The target is a YopX protein domain-containing protein from Trichococcus collinsii: MAYWHESKVMTLVDTIEFSEGGIRVSDGCAHTGWAGTDCTLRQYAELKDSHGKEIYEGAILEAVFELFDDELKTIMDAGVVVFKNCGFQVKTFDNHNETLYEWSWLSEELKVIGNIYENPELLPGAAE

The starting design is a 94-residue minibinder: GRALAEKHAKKIISKIAKHLDFSKPEQGRRAFQSLINAFARDERLIRLKYGGKDEKKAKKLLKMLKMSREIAFEKFIEQGGSEDLVEEWEKENQ

Structure prediction before any mutation:
Amino acid sequence: MAYWHESKVMTLVDTIEFSEGGIRVSDGCAHTGWAGTDCTLRQYAELKDSHGKEIYEGAILEAVFELFDDELKTIMDAGVVVFKNCGFQVKTFDNHNETLYEWSWLSEELKVIGNIYENPELLPGAAE
Amino acid sequence: GRALAEKHAKKIISKIAKHLDFSKPEQGRRAFQSLINAFARDERLIRLKYGGKDEKKAKKLLKMLKMSREIAFEKFIEQGGSEDLVEEWEKENQ
Repeated sequence: MAYWHESKVMTLVDTIEFSEGGIRVSDGCAHTGWAGTDCTLRQYAELKDSHGKEIYEGAILEAVFELFDDELKTIMDAGVVVFKNCGFQVKTFDNHNETLYEWSWLSEELKVIGNIYENPELLPGAAE
Repeated sequence: GRALAEKHAKKIISKIAKHLDFSKPEQGRRAFQSLINAFARDERLIRLKYGGKDEKKAKKLLKMLKMSREIAFEKFIEQGGSEDLVEEWEKENQ
């Protein structure tokens, strides 16, 4: 998946070409350009949320955890999907790094609520 | 009580065990790391939700969480997990 900087559009990637000059990206339609300059590539984490939505780098996730059935019922956590230290992590809004697989395994519900490119207003510290 | 702590421990162990074989050296190490990460996250979330708002509830839940972690370590070993991993963690964190 790619975010195109000028048009501010998110598209699925059709082709990627690697060369000494850089990485050329096309969506097979209106968008073609250089990764880094014209678009930002978002790596697929090879995981889906609880509703079947694919999870990409830069996704904003919301997760529900059940602690003690009778006492807490649920607690929500949120964070951004990052690729770091050779793996996908979630940088939580309170600045902890957690493993994306563990969010998938241990949460009662996992939902993609947006991404940092299209939904910066969902991030903590957004101007209100 | 202990019944809620055990139910929580069983749930976490079961969810990790679906993906990792505790008796395999590399998978068991990953499973143990996932186990301690899960309890660390639960503690963080309890403090975030109740810390500074309802300290009596936070303290009660953290005590239950500690008991639940101890039960989960027992279950990790029962399912073939390394006693050495548990002992090393306890030596460094207790």

The target's site combines hydrophobic side chains (Phe65, Leu67, Phe68, Ile75, Trp105, Leu106) with many acidic ones (Glu66, Asp77, Asp94, Glu98, Glu102, Glu108). The binder meets it with three helices.

Every structure and outcome here is computed, and nothing is measured. Each mutant is made from the reference, the best design so far, and replaces it only if predicted binding improves.

## Mutant 1

Binder serine 34 changes to valine in helix 2, where the serine hydrogen-bonds to target Glu102. This is predicted to strengthen binding, and the mutant becomes the reference. Valine gives up the hydrogen bond but still rests against Glu102, so nonpolar contact may be worth more here than a hydroxyl.

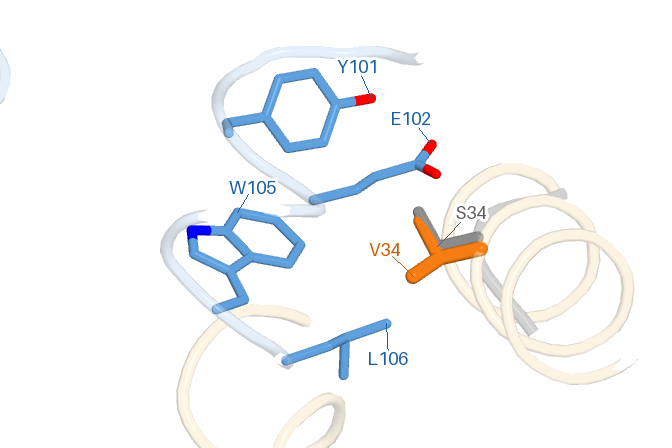
Serine 34 (gray) to valine (orange), with target Tyr101, Glu102, Trp105 and Leu106 in blue. Dashes in these pictures mark polar contacts in a single prediction; the text counts only contacts that most of the models share.

## Mutant 2

In helix 2, binder arginine 29, which has no lasting target contact, changes to lysine. Predicted binding is about the same. Lysine also stays clear of the target and preserves the charge.

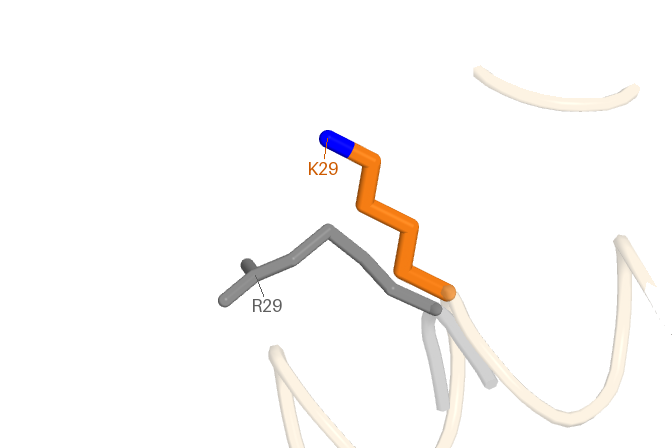
Arginine 29 to lysine, with no target residue nearby.

## Mutant 3

Binder leucine 4, grazing target Phe68 and Asp70 from helix 1, changes to valine. The prediction hardly moves. Valine settles against Phe68, suggesting that a smaller hydrophobic residue suffices.

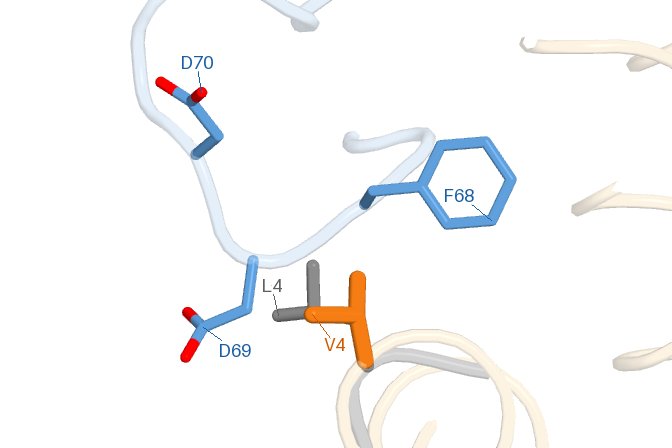
Leucine 4 to valine, beside target Phe68, Asp69 and Asp70.

## Mutant 4

Binder helix 1 takes two changes, alanine 5 to lysine and isoleucine 16 to glutamate. The old residues lightly touch target Phe68 and Leu106, respectively. Predicted binding is far weaker. The binder adopts a different pose, and neither new residue holds a target contact. A charge beside hydrophobic Leu106 may be responsible, but neither change is tested alone.

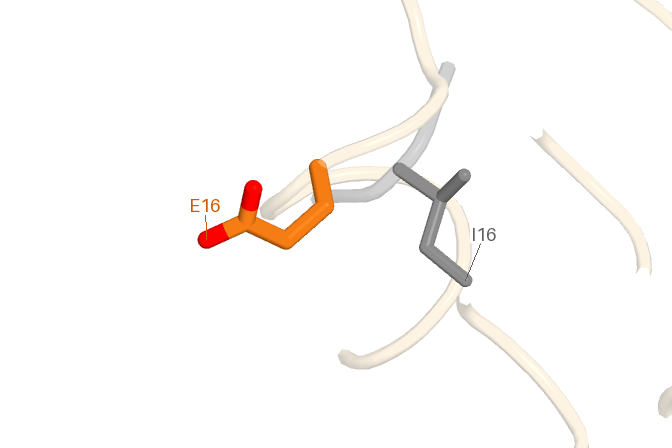
Isoleucine 16 to glutamate, with the old binder laid onto the new pose and no target residue nearby.

## Mutant 5

Binder lysine 11 changes to histidine. From helix 1, the lysine forms salt bridges with target Glu66 and Glu108 and hydrogen-bonds to the Glu66 backbone. Predicted binding is stronger, and the change is carried forward. Histidine hydrogen-bonds to both glutamates and lies against Glu66, while binder Lys15 gains a hydrogen bond to the backbone of target Ser107. A full positive charge seems unnecessary at position 11.

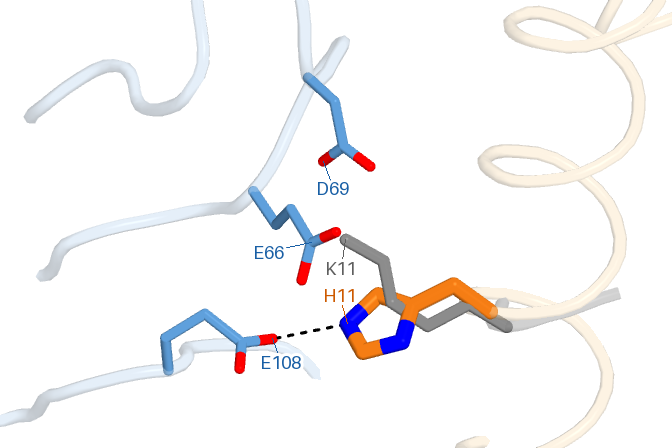
Lysine 11 to histidine, near target Glu66, Asp69 and Glu108.

## Mutant 6

This mutant combines valine 34 to alanine with arginine 44 to methionine in binder helix 2. The valine contacts target Glu102; the arginine forms salt bridges with target Asp77, Asp94 and Glu98. The pair is predicted to weaken binding greatly. Alanine touches target Trp105, and methionine retains only a contact with target His96. Leaving the acidic cluster without its partner probably costs most, though alanine may contribute.

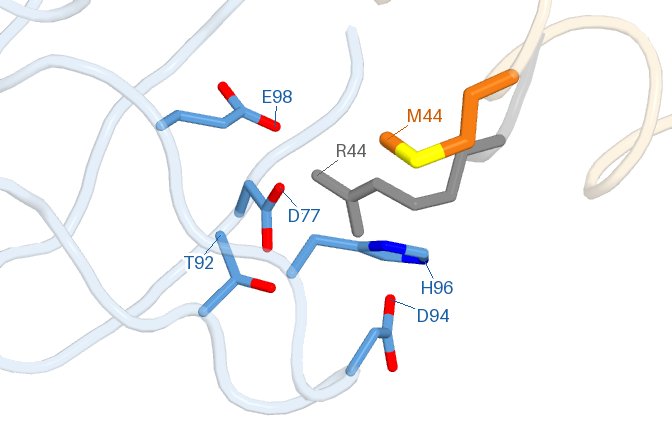
Arginine 44 to methionine, facing target Asp77, Asp94, His96 and Glu98.

## Mutant 7

The binder's last residue, which makes no steady contact, changes from glutamine 94 to asparagine. Predicted binding is essentially unchanged, as expected for a similar amide that also lies off the interface.

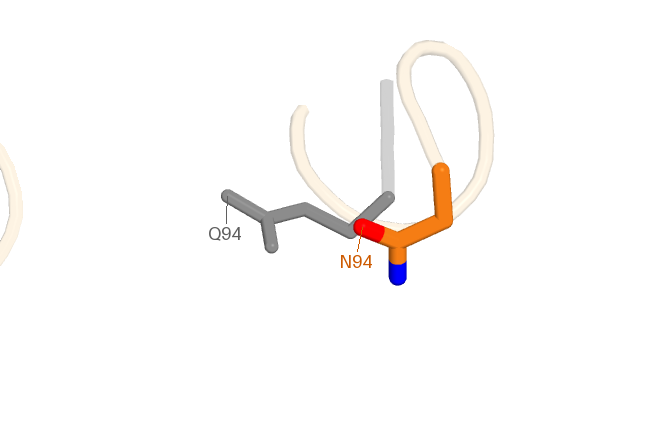
Glutamine 94 to asparagine, with no target residue nearby.

## Mutant 8

Binder isoleucine 12, brushing target Leu106 from helix 1, changes to arginine. This is predicted to weaken binding. Arginine only skims target Glu66 and Leu106, forming no salt bridge. The contacts explain little, though losing a hydrophobic residue may disturb the binder's own packing.

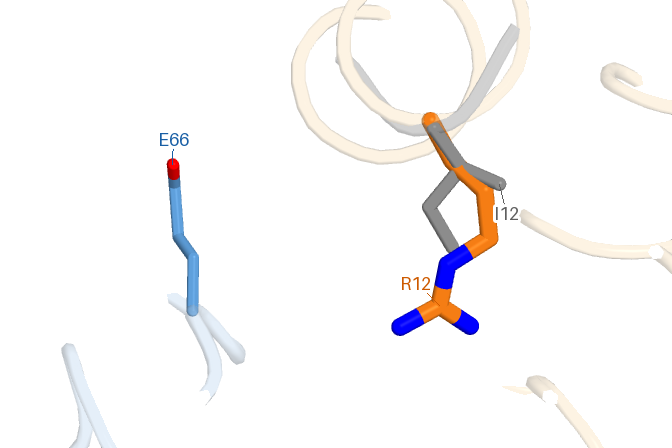
Isoleucine 12 to arginine, near target Glu66.

## Mutant 9

The binder changes are histidine 11 to tyrosine and, in helix 2, leucine 45 to phenylalanine. The histidine hydrogen-bonds to target Glu66 and Glu108, and the leucine lies against target Ile75 and Asp77. Predicted binding is much weaker. Tyrosine loses the hydrogen bond to Glu66, and phenylalanine loses contact with Asp77. Either larger side chain could fit poorly.

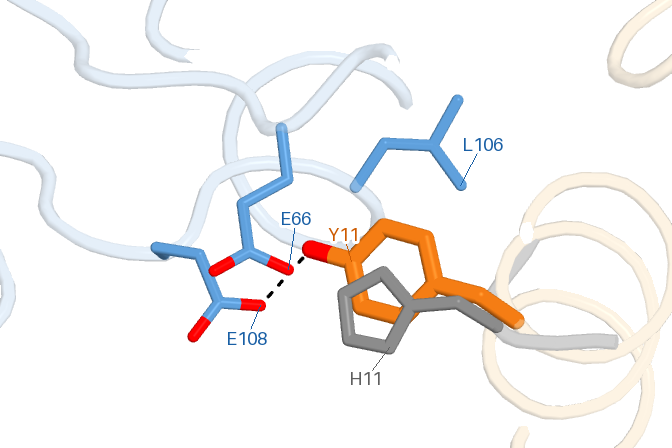
Histidine 11 to tyrosine, beside target Glu66, Leu106 and Glu108.

## Mutant 10

In binder helix 2, asparagine 37 changes to phenylalanine and leucine 48 to isoleucine. The asparagine hydrogen-bonds to target Glu102, and the leucine leans on target Asp94. Together they are predicted to weaken binding sharply. Both new residues make only glancing contact, and binder Val34 shifts from Glu102 to target Trp105. The lost hydrogen bond and looser packing are both plausible causes.

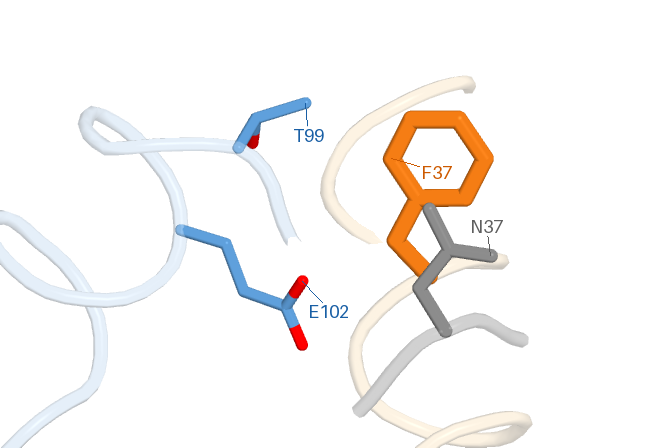
Asparagine 37 to phenylalanine, near target Thr99 and Glu102.

## Mutant 11

Binder lysine 75, in helix 3 and without a regular target partner, changes to tyrosine. Predicted binding holds level, probably because tyrosine does not engage the target either.

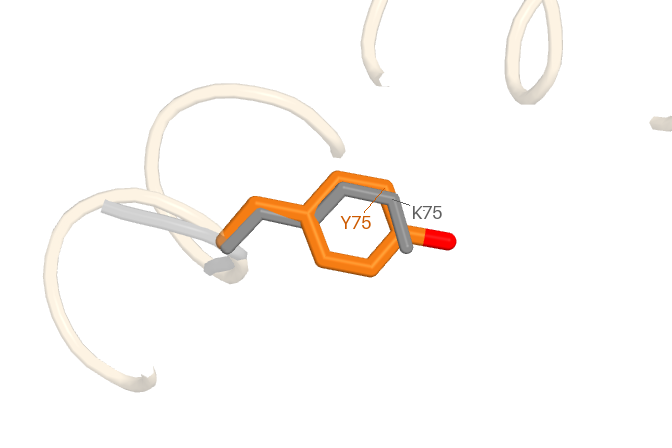
Lysine 75 to tyrosine, with no target residue nearby.

## Mutant 12

Binder histidine 11 changes to tyrosine and arginine 44 to histidine. The old histidine bonds to target Glu66 and Glu108, and the arginine to target Asp77, Asp94 and Glu98. The result is far weaker predicted binding. Tyrosine keeps only Glu108. The new histidine hydrogen-bonds to Asp94 and touches target His96, but forms no salt bridge, probably being too short and mostly neutral. Tyrosine also appears in mutant 9, so either change may carry the loss.

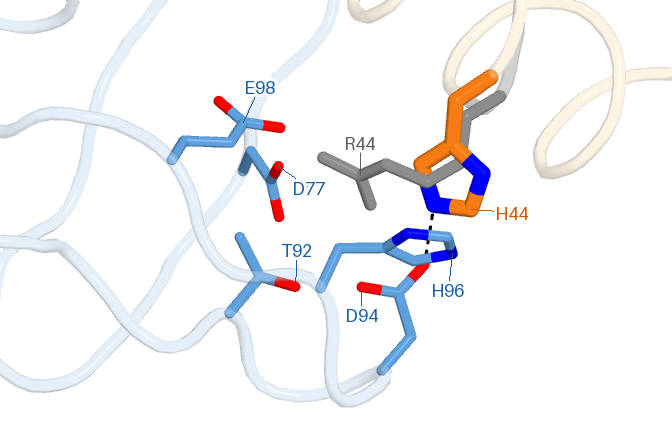
Arginine 44 to histidine, facing target Asp77, Asp94, His96 and Glu98.

## Mutant 13

Binder isoleucine 16, in light contact with target Leu106, changes to phenylalanine. This alone is predicted to weaken binding greatly. The ring merely grazes target Trp105 and Leu106, so the contacts do not explain the drop. Taken with mutant 4, it suggests that this position needs a compact hydrophobic residue.

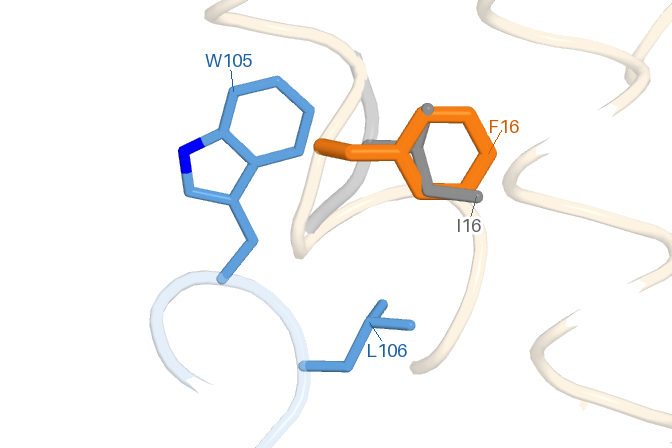
Isoleucine 16 to phenylalanine, beside target Trp105 and Leu106.

## Mutant 14

Binder histidine 11 returns to lysine, and aspartate 42 changes to leucine in helix 2. The histidine bonds to target Glu66 and Glu108, while the aspartate sits against target Leu67. Predicted binding is stronger, and both changes enter the reference.

Lysine forms a salt bridge with Glu66, leucine keeps the Leu67 contact, and binder Arg41 gains salt bridges with target Glu98 and Glu102. Leucine is the likelier contributor, since histidine outdid lysine earlier, but it is not tested alone. It gives Leu67 a hydrophobic neighbour and removes a negative charge facing an acidic target.

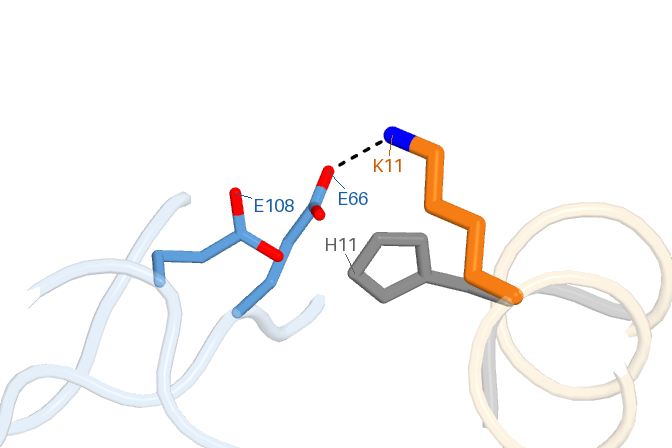
Histidine 11 to lysine, near target Glu66 and Glu108.

## Mutant 15

Binder lysine 11, now paired with target Glu66, changes to asparagine. Predicted binding is similar, so lysine stays. Asparagine hydrogen-bonds to Glu66, again suggesting that a neutral donor can stand in for the charge.

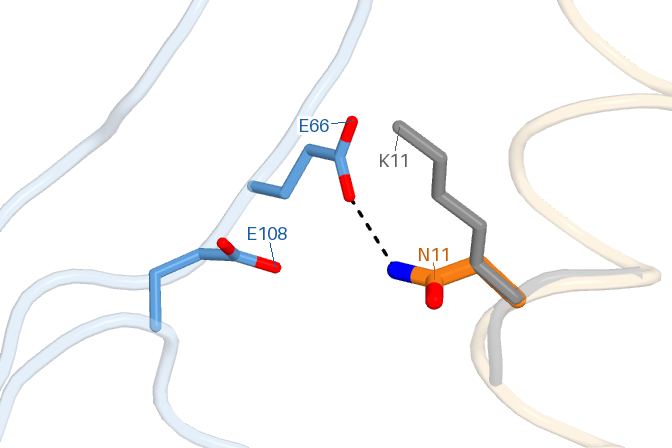
Lysine 11 to asparagine, near target Glu66 and Glu108.

## Mutant 16

In helix 2, binder arginine 41 changes to glutamate. The arginine lies against target Phe65 and forms salt bridges with target Glu98 and Glu102. Predicted binding becomes far weaker. Glutamate hydrogen-bonds to target Trp103 but sits close to target Asp77, Glu98 and Glu102, which probably repel it. Binder Val34 and Asn37 also lose their hold on Glu102.

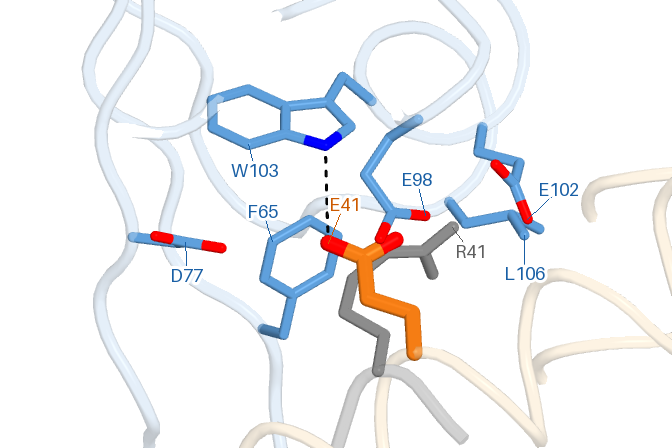
Arginine 41 to glutamate, among target Phe65, Asp77, Glu98, Glu102 and Trp103.

## Mutant 17

Binder arginine 41, with those same partners, changes to phenylalanine. This too is predicted to weaken binding greatly. The ring contacts target Phe65, Glu98 and Trp103, but the position's salt bridges vanish, as does the one between binder Arg44 and target Asp77. Packing apparently cannot replace positive charge here.

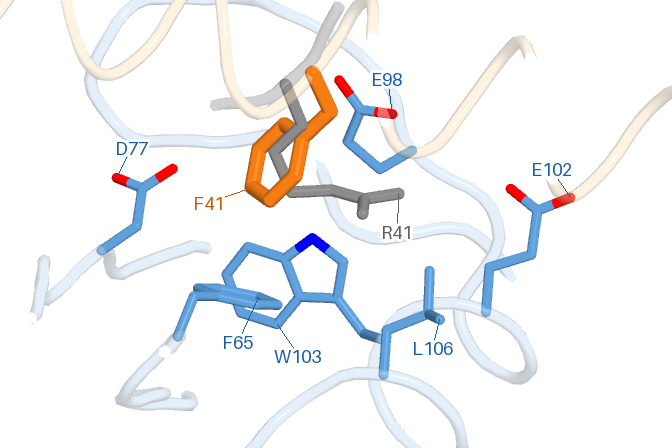
Arginine 41 to phenylalanine, among target Phe65, Glu98, Glu102 and Trp103.

## Mutant 18

Binder leucine 61, just reaching target Phe68 and Leu72 from helix 3, changes to arginine. Little changes in predicted binding. Arginine forms salt bridges with target Asp70 and Glu71, but on this loop they may be too exposed to water to add much.

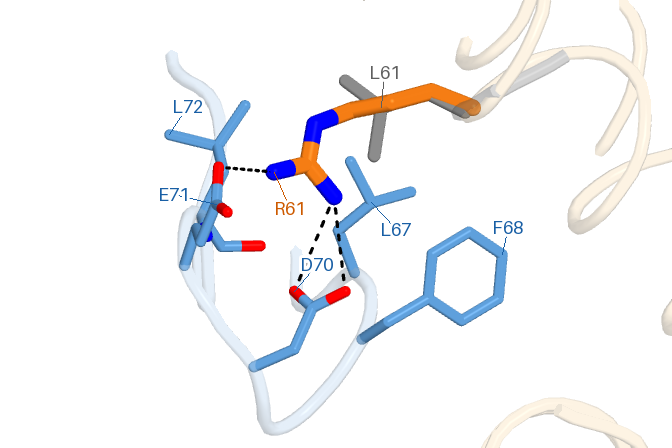
Leucine 61 to arginine, beside target Phe68, Asp70, Glu71 and Leu72.

## Mutant 19

Binder leucine 4 changes to lysine and, in helix 2, alanine 38 to serine. The leucine skims target Phe68 and Asp69, and the alanine target Leu106. Predicted binding stays about level. Lysine forms a salt bridge with target Asp70, while serine remains marginal. Another ion pair on this loop seems to offer little, unless the changes offset each other.

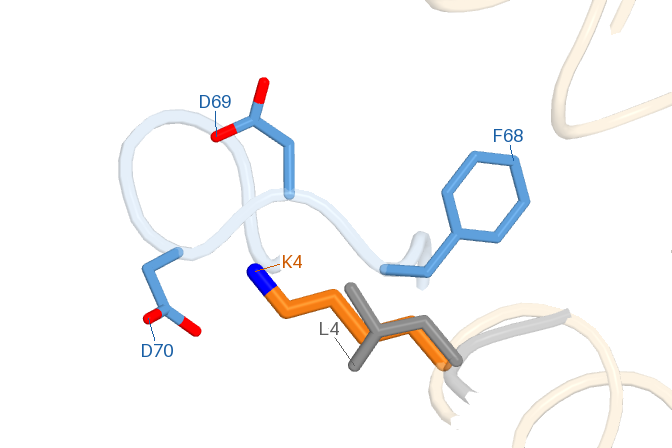
Leucine 4 to lysine, beside target Phe68, Asp69 and Asp70.

## The resulting design

The best design is mutant 14, with far stronger predicted binding than the start. Its net changes are serine 34 to valine and aspartate 42 to leucine: GRALAEKHAKKIISKIAKHLDFSKPEQGRRAFQVLINAFARLERLIRLKYGGKDEKKAKKLLKMLKMSREIAFEKFIEQGGSEDLVEEWEKENQ

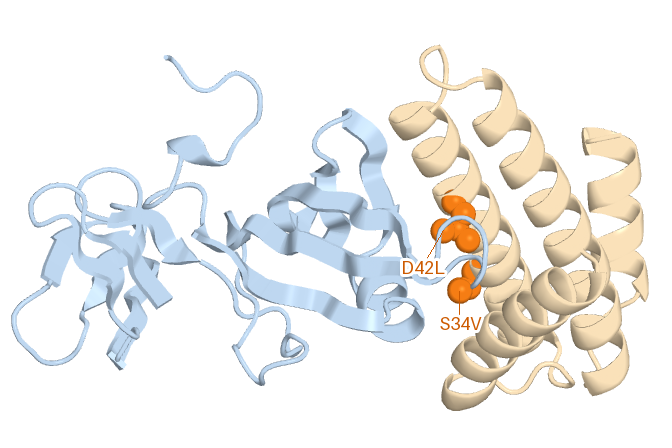
The final complex, with the target pale blue, the binder pale orange, and binder Val34 and Leu42 as orange spheres.

The predictions favor arginine at binder position 41, facing target Glu98 and Glu102, and probably at 44, facing target Asp77, Asp94 and Glu98. Around these they favor aliphatic binder residues: valine at 34, isoleucine at 12 and 16 near target Leu106, and probably leucine at 42 against target Leu67. Binder position 11 suits a hydrogen-bond donor that reaches target Glu66, charged or neutral. Binder Asn37, Leu45 and Leu48 seem worth keeping, though they are tested only in paired changes.

The predictions argue against acidic or neutral replacements for the central arginines, charges in place of the isoleucines at 12 and 16, and a bulky ring at 16 or, less certainly, at 11, 37 and 45. Extra salt bridges to the target's Asp70 loop bring no predicted gain.